The surface covered by this 88-residue minibinder was a set of strands and their flanking loops on an OmpA-like domain-containing protein from Burkholderia, where exposed aromatic side chains lay among charged ones.

Target sequence: MRVSSFKNANSAAGTISMASKLLTAAALALSCAQAAFACDGASNMPAHYIDIVFDADSSAISPTELSRLSAWSSDMHKRFPIIDTVWLIGLAERTENNAQQLATQRAENVMAVLDRHSIRGEKSALAGKIFKPDEFGQSGRRVEVNVSPGCPNHCCPNLNPIPRAQ

Starting binder: MDYEEILEVVEKARELILRVLEEEFGPENVDLDDVEQAAERVREAIELAKEEGEQRVYFWLKNGRNLYISVLVKKGKIKVTLIPTEEL

Backbone model:
């Protein structure tokens, strides 16, 4: 977070982001700011993720993968009272039938499961992409499921660090 | 991975971020500060991934759109994946 300062007082720390929305010094009546209004949360909180794999030419979520996703979803609820963003990247190999449509369908099918488990962020997004094989050995038949935790009022005092589960 | 390698990857990522955003939104709709901030997120992700690991970041652009950023480090190599996403 950058603050466009009053009289340079806050410039000493090079503190967090500036918008033109400056808190006026007059409003330092600190009237409503509640004593603990400190925003040290950042949009760069680590994502928590699970990859769901698929059989060739299929967008069906296997029972094994569904069990993994359900357990993961339950864990996300236990760990994160607020979820800011849910985003999914569906992938298909170029050699699969209707690969682009398949990639998108995979992501949509996984999103539907997340919805049934009430995994919703303030924002949700998805994309389907055709996977290009490379030296990294990742499966091209998968959905990358990603969740970013959130905080009350988009302000995370003392709620970070969230442990890295990865 | 040494410091010089990381700098090179970050500079290449900056170029790729700019190209991806220009292709998706048109050059007139790309904020260069977003490009710099996204590149900084790539650098941070490389450091967090350490010698072998993956970091995934959902980067919110000033134009209200968003960019998925994935950094994978494996066997001394770095893969940066950038995908503009559609909000649902």
């Amino acid at each position: 977070m950058r603050v466009s300062s009053f009289k340079n007082a806050n410039s000493a720390a090079g503190t967090i982001s500036m918008a033109s929305k400056l808190l006026t010094a007059a409003a330092l009546a600190l009237s409503c700011a509640q004593a603990a209004f400190a925003c040290d949360g950042a949009s760069n909180m680590p994502a928590h993720y699970i990859d769901i794999v698929f059989d060739a030419d299929s967008s069906a979520i296997s029972p094994t993968e569904l069990s993994r996703l359900s357990a993961w979803s339950s864990d996300m609820h236990k760990r994160f009272p607020i979820i800011d963003t849910v985003w999914l990247i569906g992938l298909a190999e170029r050699t699969e039938n209707n690969a682009q449509q398949l990639a998108t369908q995979r992501a949509e099918n996984v999103m539907a499961v997340l919805d049934r488990h009430s995994i919703r962020g303030e924002k949700s997004a998805l994309a389907g992409k055709i996977f290009k094989p490379d030296e990294f050995g990742q499966s091209g038949r998968r959905v990358e499921v990603n969740v970013s935790p959130g905080c009350p009022n988009h302000c995370c005092p003392n709620l970070n660090p969230i442990p890295r589960a990865q | 991975m040494d410091y010089e390698e990381i700098l090179e990857v970050v500079e290449k990522a900056r170029e790729l971020i700019l190209r991806v955003l220009e292709e998706e939104f048109g050059p007139e709709n790309v904020d260069l500060d977003d490009v710099e901030q996204a590149a900084e997120r790539v650098r941070e992700a490389i450091e967090l991934a350490k010698e072998e690991g993956e970091q995934r970041v959902y980067f919110w652009l000033k134009n209200g759109r968003n960019l998925y950023i994935s950094v994978l480090v494996k066997k001394g190599k770095i893969k940066v994946t950038l995908i503009p996403t559609e909000e649902l």

All structures were generated by a model, and effects on binding were predicted from them, not measured. Each candidate was made from the baseline, the best design up to that point.

The first candidate combined R41K, E54D and K77D. The binder's Arg41, in helix 2, had no steady partner, Glu54 on strand 2 lay near the target's like-charged Glu144, and Lys77 on strand 4 formed a salt bridge with target Glu135 while resting on Phe136. Compared with the baseline, these mutations produced far looser predicted binding. No reliable pose emerged. Placing an acid beside Glu135 was a plausible cause, though it was not tested alone.

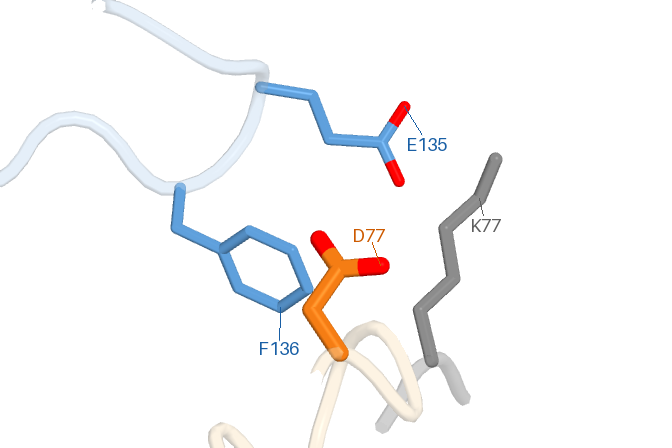
K77D overlaid on the baseline pose near target Glu135 and Phe136, with the old side chain gray, the new one orange and target residues blue. These views use one predicted model apiece and draw its polar contacts as dashes; the text goes by what most predictions agree on, which may be fewer bonds.

R41A came paired with R56P. On binder strand 2, Arg56 lay against the target's Tyr49 and Glu144, formed a salt bridge with Asp51 and hydrogen-bonded to Asn146. In modelled binding, this candidate was severely impaired, and its placement was uncertain. Proline lacks both arginine's charge and the backbone NH used in strand pairing, making R56P the likelier culprit.

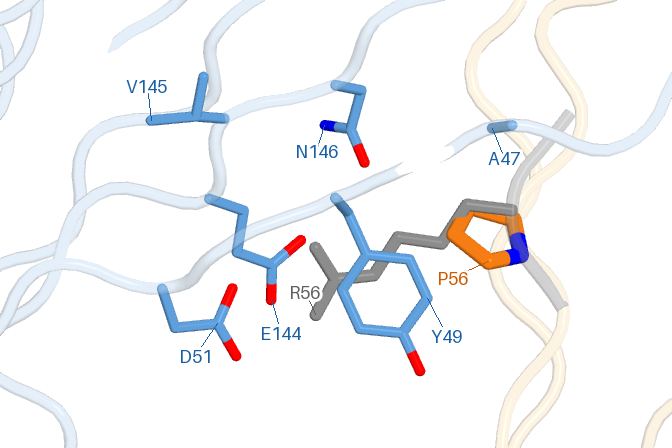
R56P overlaid on the baseline pose among target Tyr49, Asp51, Glu144 and Asn146.

E87R reversed a charge in the binder's terminal loop, where Glu87 grazed target Lys123, Ser124 and Ala125. Scoring placed it level with the baseline. Arg87 found no lasting partner, while the pose shifted and brought binder Trp60 against target Ala42. Position 87 appeared to contribute little.

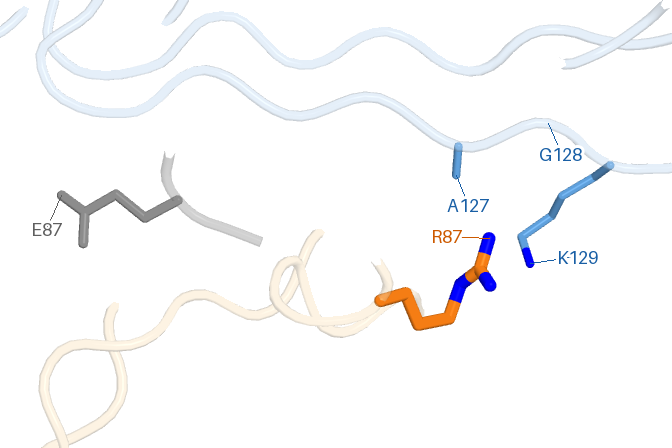
E87R near target Ala127, Gly128 and Lys129, with the old binder overlaid on the new pose.

L72N and K79A altered two binder residues facing one target loop. Leu72, on strand 3, leaned on Phe136 and Gln138, while Lys79, on strand 4, touched Phe136, paired with Asp134 and hydrogen-bonded to Gln138. The pair was predicted to reduce affinity sharply, and the complex could not be modelled with confidence. Lost grip on that loop was the probable reason, though the two effects could not be separated.

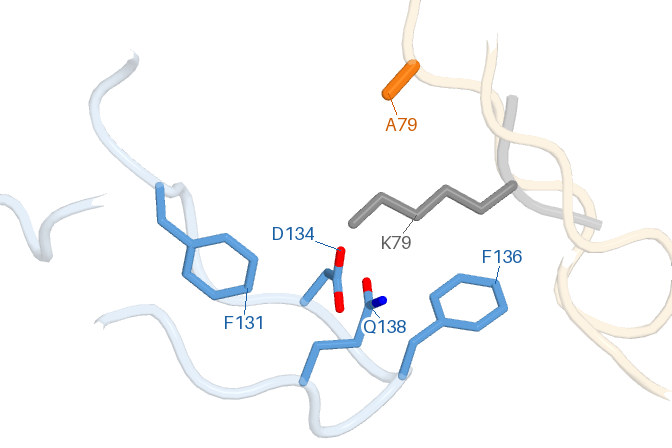
K79A overlaid on the baseline pose beside target Asp134, Phe136 and Gln138.

V57L enlarged a side chain on binder strand 2 that only brushed target Trp87. Predicted binding was essentially unaffected. Despite a shift in pose, leucine made the same glancing contact, so one more carbon apparently reached nothing useful.

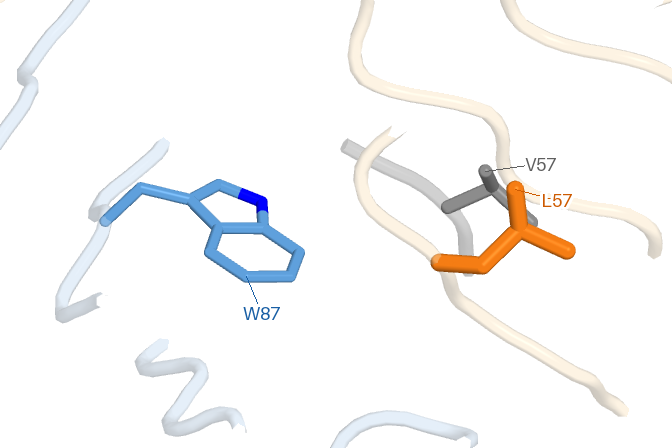
V57L beside target Trp87.

The next candidate carried R56Y, W60D and K79F. The binder's Arg56 and Lys79 held the salt bridges to target Asp51 and Asp134, and Trp60, on strand 2, lay against target Lys123. Together the mutations produced much looser computed binding than the baseline, with no dependable pose. Aromatic rings could not replace either charge pair, which may have explained the loss, although removing the tryptophan may also have mattered.

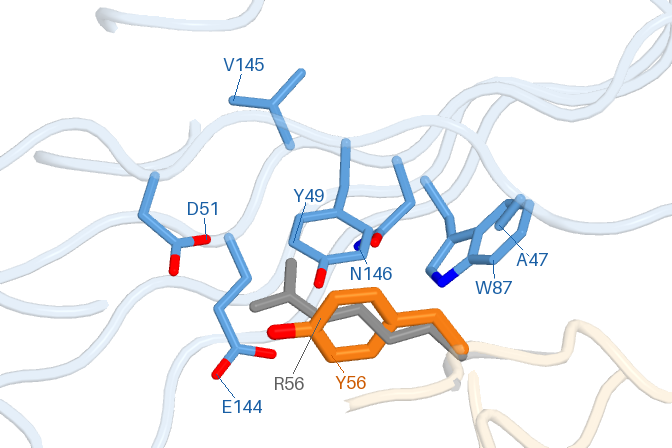
R56Y overlaid on the baseline pose among target Tyr49, Asp51, Trp87, Glu144 and Asn146.

R56S changed only the binder arginine that spanned target Tyr49, Asp51, Glu144 and Asn146. In predicted binding, the candidate was greatly impaired. It had no trustworthy pose, but it isolated the importance of this position. Serine is compatible with a strand, so the loss of arginine's reach and charge seemed sufficient to undo the interface.

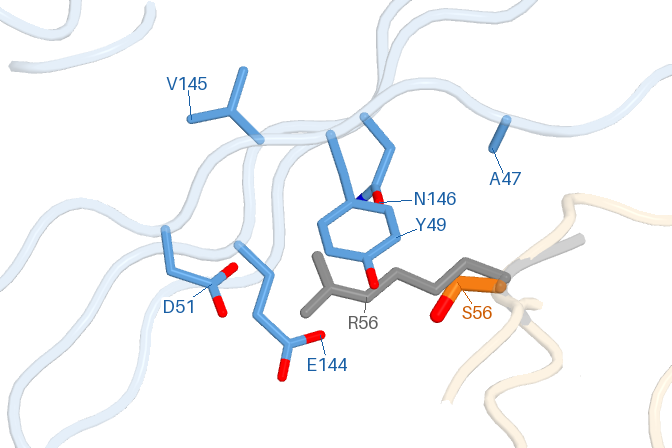
R56S overlaid on the baseline pose near target Tyr49, Asp51, Glu144 and Asn146.

K74Y replaced a lysine on binder strand 3 that rested on target Phe136 and hydrogen-bonded to its backbone. Scoring put it far below the baseline, and the binder could not be placed reliably. A rigid ring probably could not copy the way lysine laid its chain along the phenylalanine while reaching the backbone with its tip.

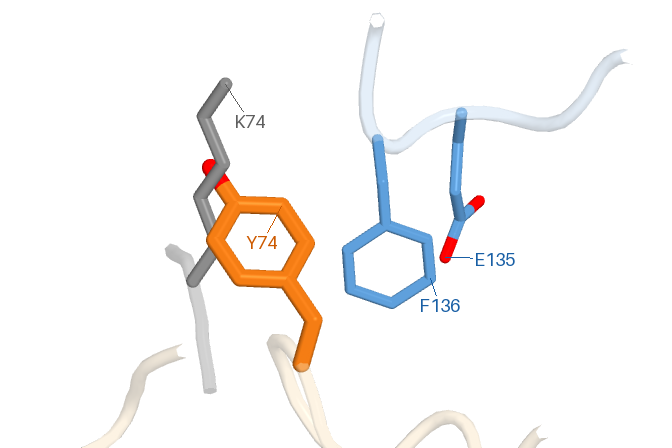
K74Y overlaid on the baseline pose beside target Glu135 and Phe136.

E87D shortened the binder loop residue that skimmed target Lys123, Ser124 and Ala125. It was predicted to roughly preserve affinity. Asp87 grazed only Lys123. In the shifted pose, binder Tyr58 gained target Ala47 and Asn146, but binder Glu54 approached the like-charged Asp51 and binder Leu88 lost its backbone hydrogen bond to Ser124. Position 87 seemed tolerant of either charge, and the starting design remained the baseline.

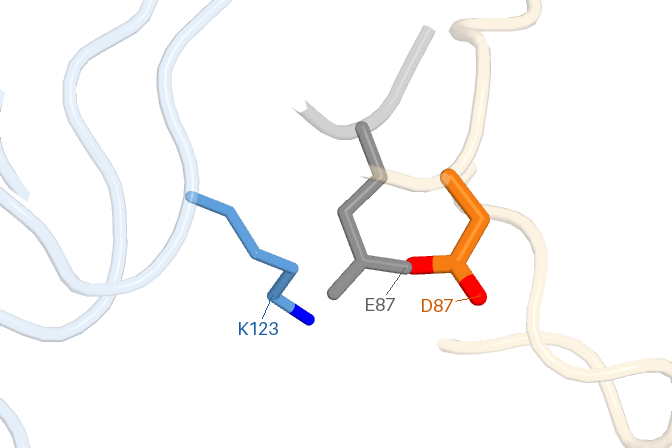
E87D near target Lys123, with the old binder overlaid on the new pose.

V57Y put an aromatic ring in place of the strand 2 valine that lightly touched target Trp87. With this mutation, predicted binding improved, and the candidate became the baseline. Tyr57 settled against the target's Met45 and Pro46. The pose shifted, adding a hydrogen bond from binder Arg41 to target Asn44 and bringing binder Glu54 near target Asp51. Methionine and proline both pack well against rings, and tyrosine apparently reached a patch that valine and leucine could not.

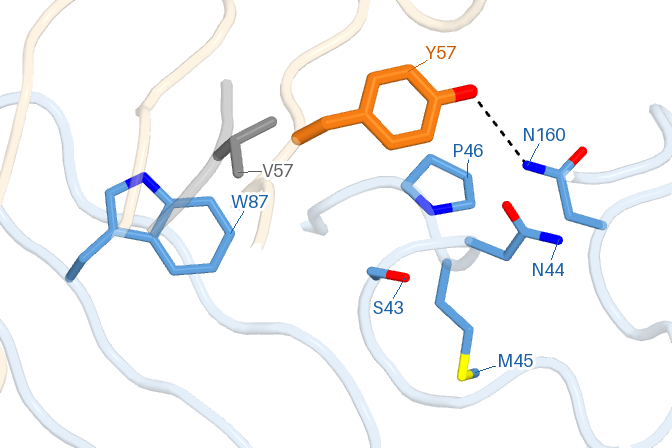
V57Y with target Asn44, Met45, Pro46 and Trp87.

E54P removed a binder acid that now lay against target Tyr49, close to Asp51 and Glu144. Compared with the baseline, it produced looser predicted binding and was dropped. Pro54 made a backbone hydrogen bond to Tyr49 and binder Arg56 gained a salt bridge to Glu144, while the shifted pose cost binder Arg41 its bond to Asn44. These contacts did not clearly explain the decline; proline may have strained the strand.

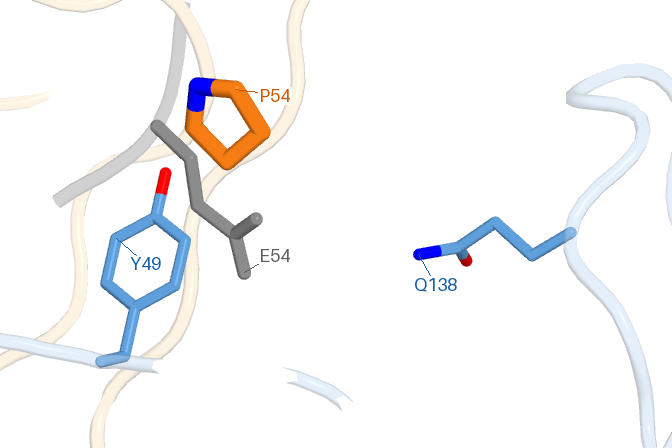
E54P with target Tyr49 and Gln138.

Y68I and K79R were made together. Tyr68, on binder strand 3, covered target Trp87 and Ile89 and hydrogen-bonded to Glu144, while binder Lys79 engaged Asp134, Phe136 and Gln138. In modelled binding the candidate was improved, and both mutations were carried forward. The binder adopted a different pose, with Ile68 against Trp87 alone. Arg79 kept all three of the lysine's partners, though it neared the target's positive Arg142. A smaller residue at 68 or a longer reach at 79 may have allowed better seating, but neither could be credited individually.

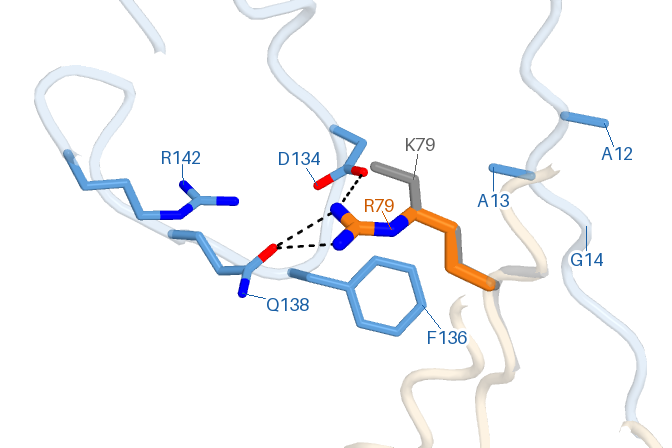
K79R among target Asp134, Phe136, Gln138 and Arg142, with the old binder overlaid on the new pose.

Y58L replaced a ring on binder strand 2 that lay over target Thr85 and Trp87. Scoring placed it below the baseline, which stayed as it was. Leu58 kept both partners. As the pose shifted, binder Leu48 and Leu88 gained contacts with target Pro46 and Ser124, respectively, and binder Arg79 lost its hydrogen bond to Gln138. That loss, or leucine's smaller surface, may have been the cost in this setting.

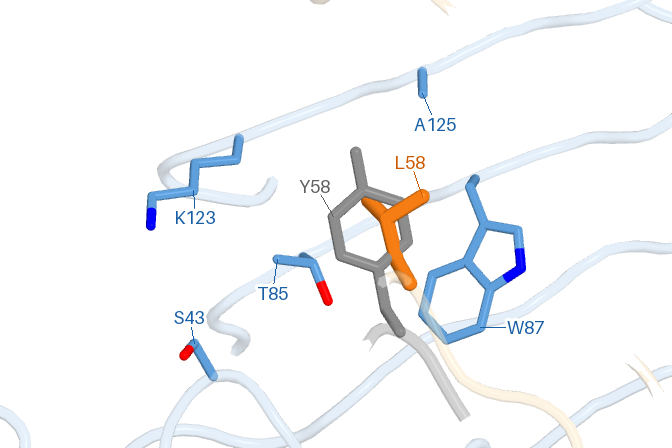
Y58L with target Thr85, Trp87, Lys123 and Ala125.

Another candidate combined V9S, Y58L and W60R. In the baseline, the binder's loop residue Val9 touched target Ile16, Tyr58 covered Thr85 and Trp87, and Trp60 now rested on target Ser43. The combination was predicted to enhance affinity, and it became the baseline. Ser9 had no stable contact, Leu58 retained the tyrosine's partners, and Arg60 formed a salt bridge with target Asp84 and a hydrogen bond to Thr85.

A shift in pose also paired binder Asp2 with target Lys129 and set binder Ile6 on Phe136, while putting binder Glu4 near the like-charged Asp134. The binder's Asn66 and Ile83 lost contact with target Lys123 and Lys129, respectively. Since Y58L alone had scored worse, Arg60's new bonds were an attractive explanation, but its effect was not separated from that of V9S.

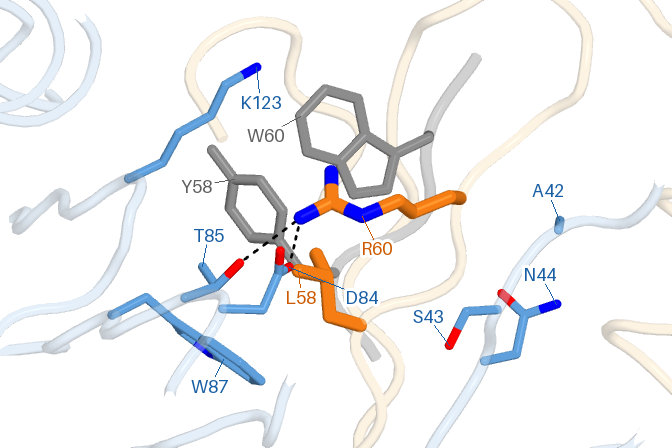
W60R and Y58L with target Ser43, Asp84, Thr85 and Trp87.

I68Y and R79K restored two starting residues, where binder Ile68 touched target Trp87 and binder Arg79 held Asp134, Phe136 and Gln138. Predicted binding suffered heavily, and the baseline stood. Tyr68 contacted Trp87 and Ile89 without recovering its bond to Glu144, and Lys79 kept Asp134 and Phe136 but missed Gln138. The binder's Leu58 and Leu88 lost their packing on Trp87 and Ser124, respectively, and its Arg60 neared the target's positive Lys123. The larger ring may have crowded Leu58 away from Trp87, although either mutation could have contributed.

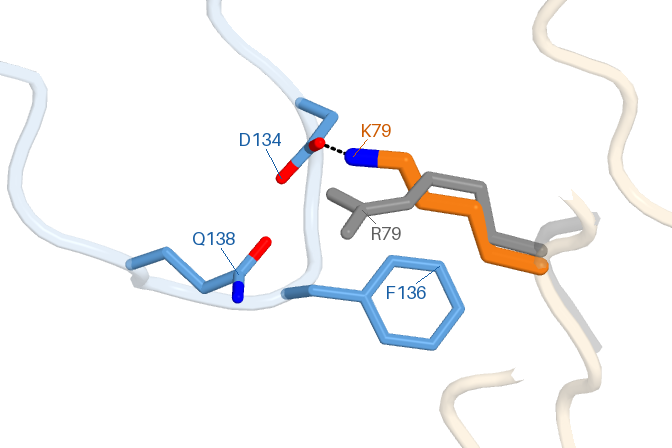
R79K with target Asp134, Phe136 and Gln138.

The best design overall carried V9S, V57Y, Y58L, W60R, Y68I and K79R. It ranked far above the start in predicted binding, and its interface was modelled with confidence.

Final binder: MDYEEILESVEKARELILRVLEEEFGPENVDLDDVEQAAERVREAIELAKEEGEQRYLFRLKNGRNLIISVLVKKGKIRVTLIPTEEL

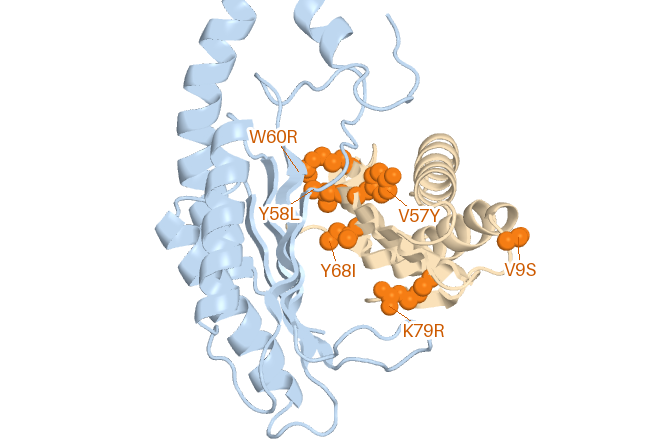
The whole final complex, with the target pale blue, the binder pale orange and side chains that differ from the start as orange spheres.

Taken together, the predictions favored long, positive binder side chains around a hydrophobic center. The clearest needs were arginine at 56, facing the target's Tyr49, Asp51, Glu144 and Asn146, and lysine at 74, against target Phe136. Binder Leu72, Lys77 and Arg79 completed the hold on the target loop from Asp134 to Gln138, and binder Arg60 met Asp84, although evidence for these four came only from combined mutations.

For packing, the models preferred tyrosine at binder position 57, reaching target Met45 and Pro46, and isoleucine at 68, over target Trp87, when paired with Arg79. Leucine at 58 was favored only alongside V9S and W60R, while position 87 accepted either charge. The changes to avoid were proline in strand 2, reverting 68 and 79 together, and replacing the basic interface residues with short, acidic or aromatic ones.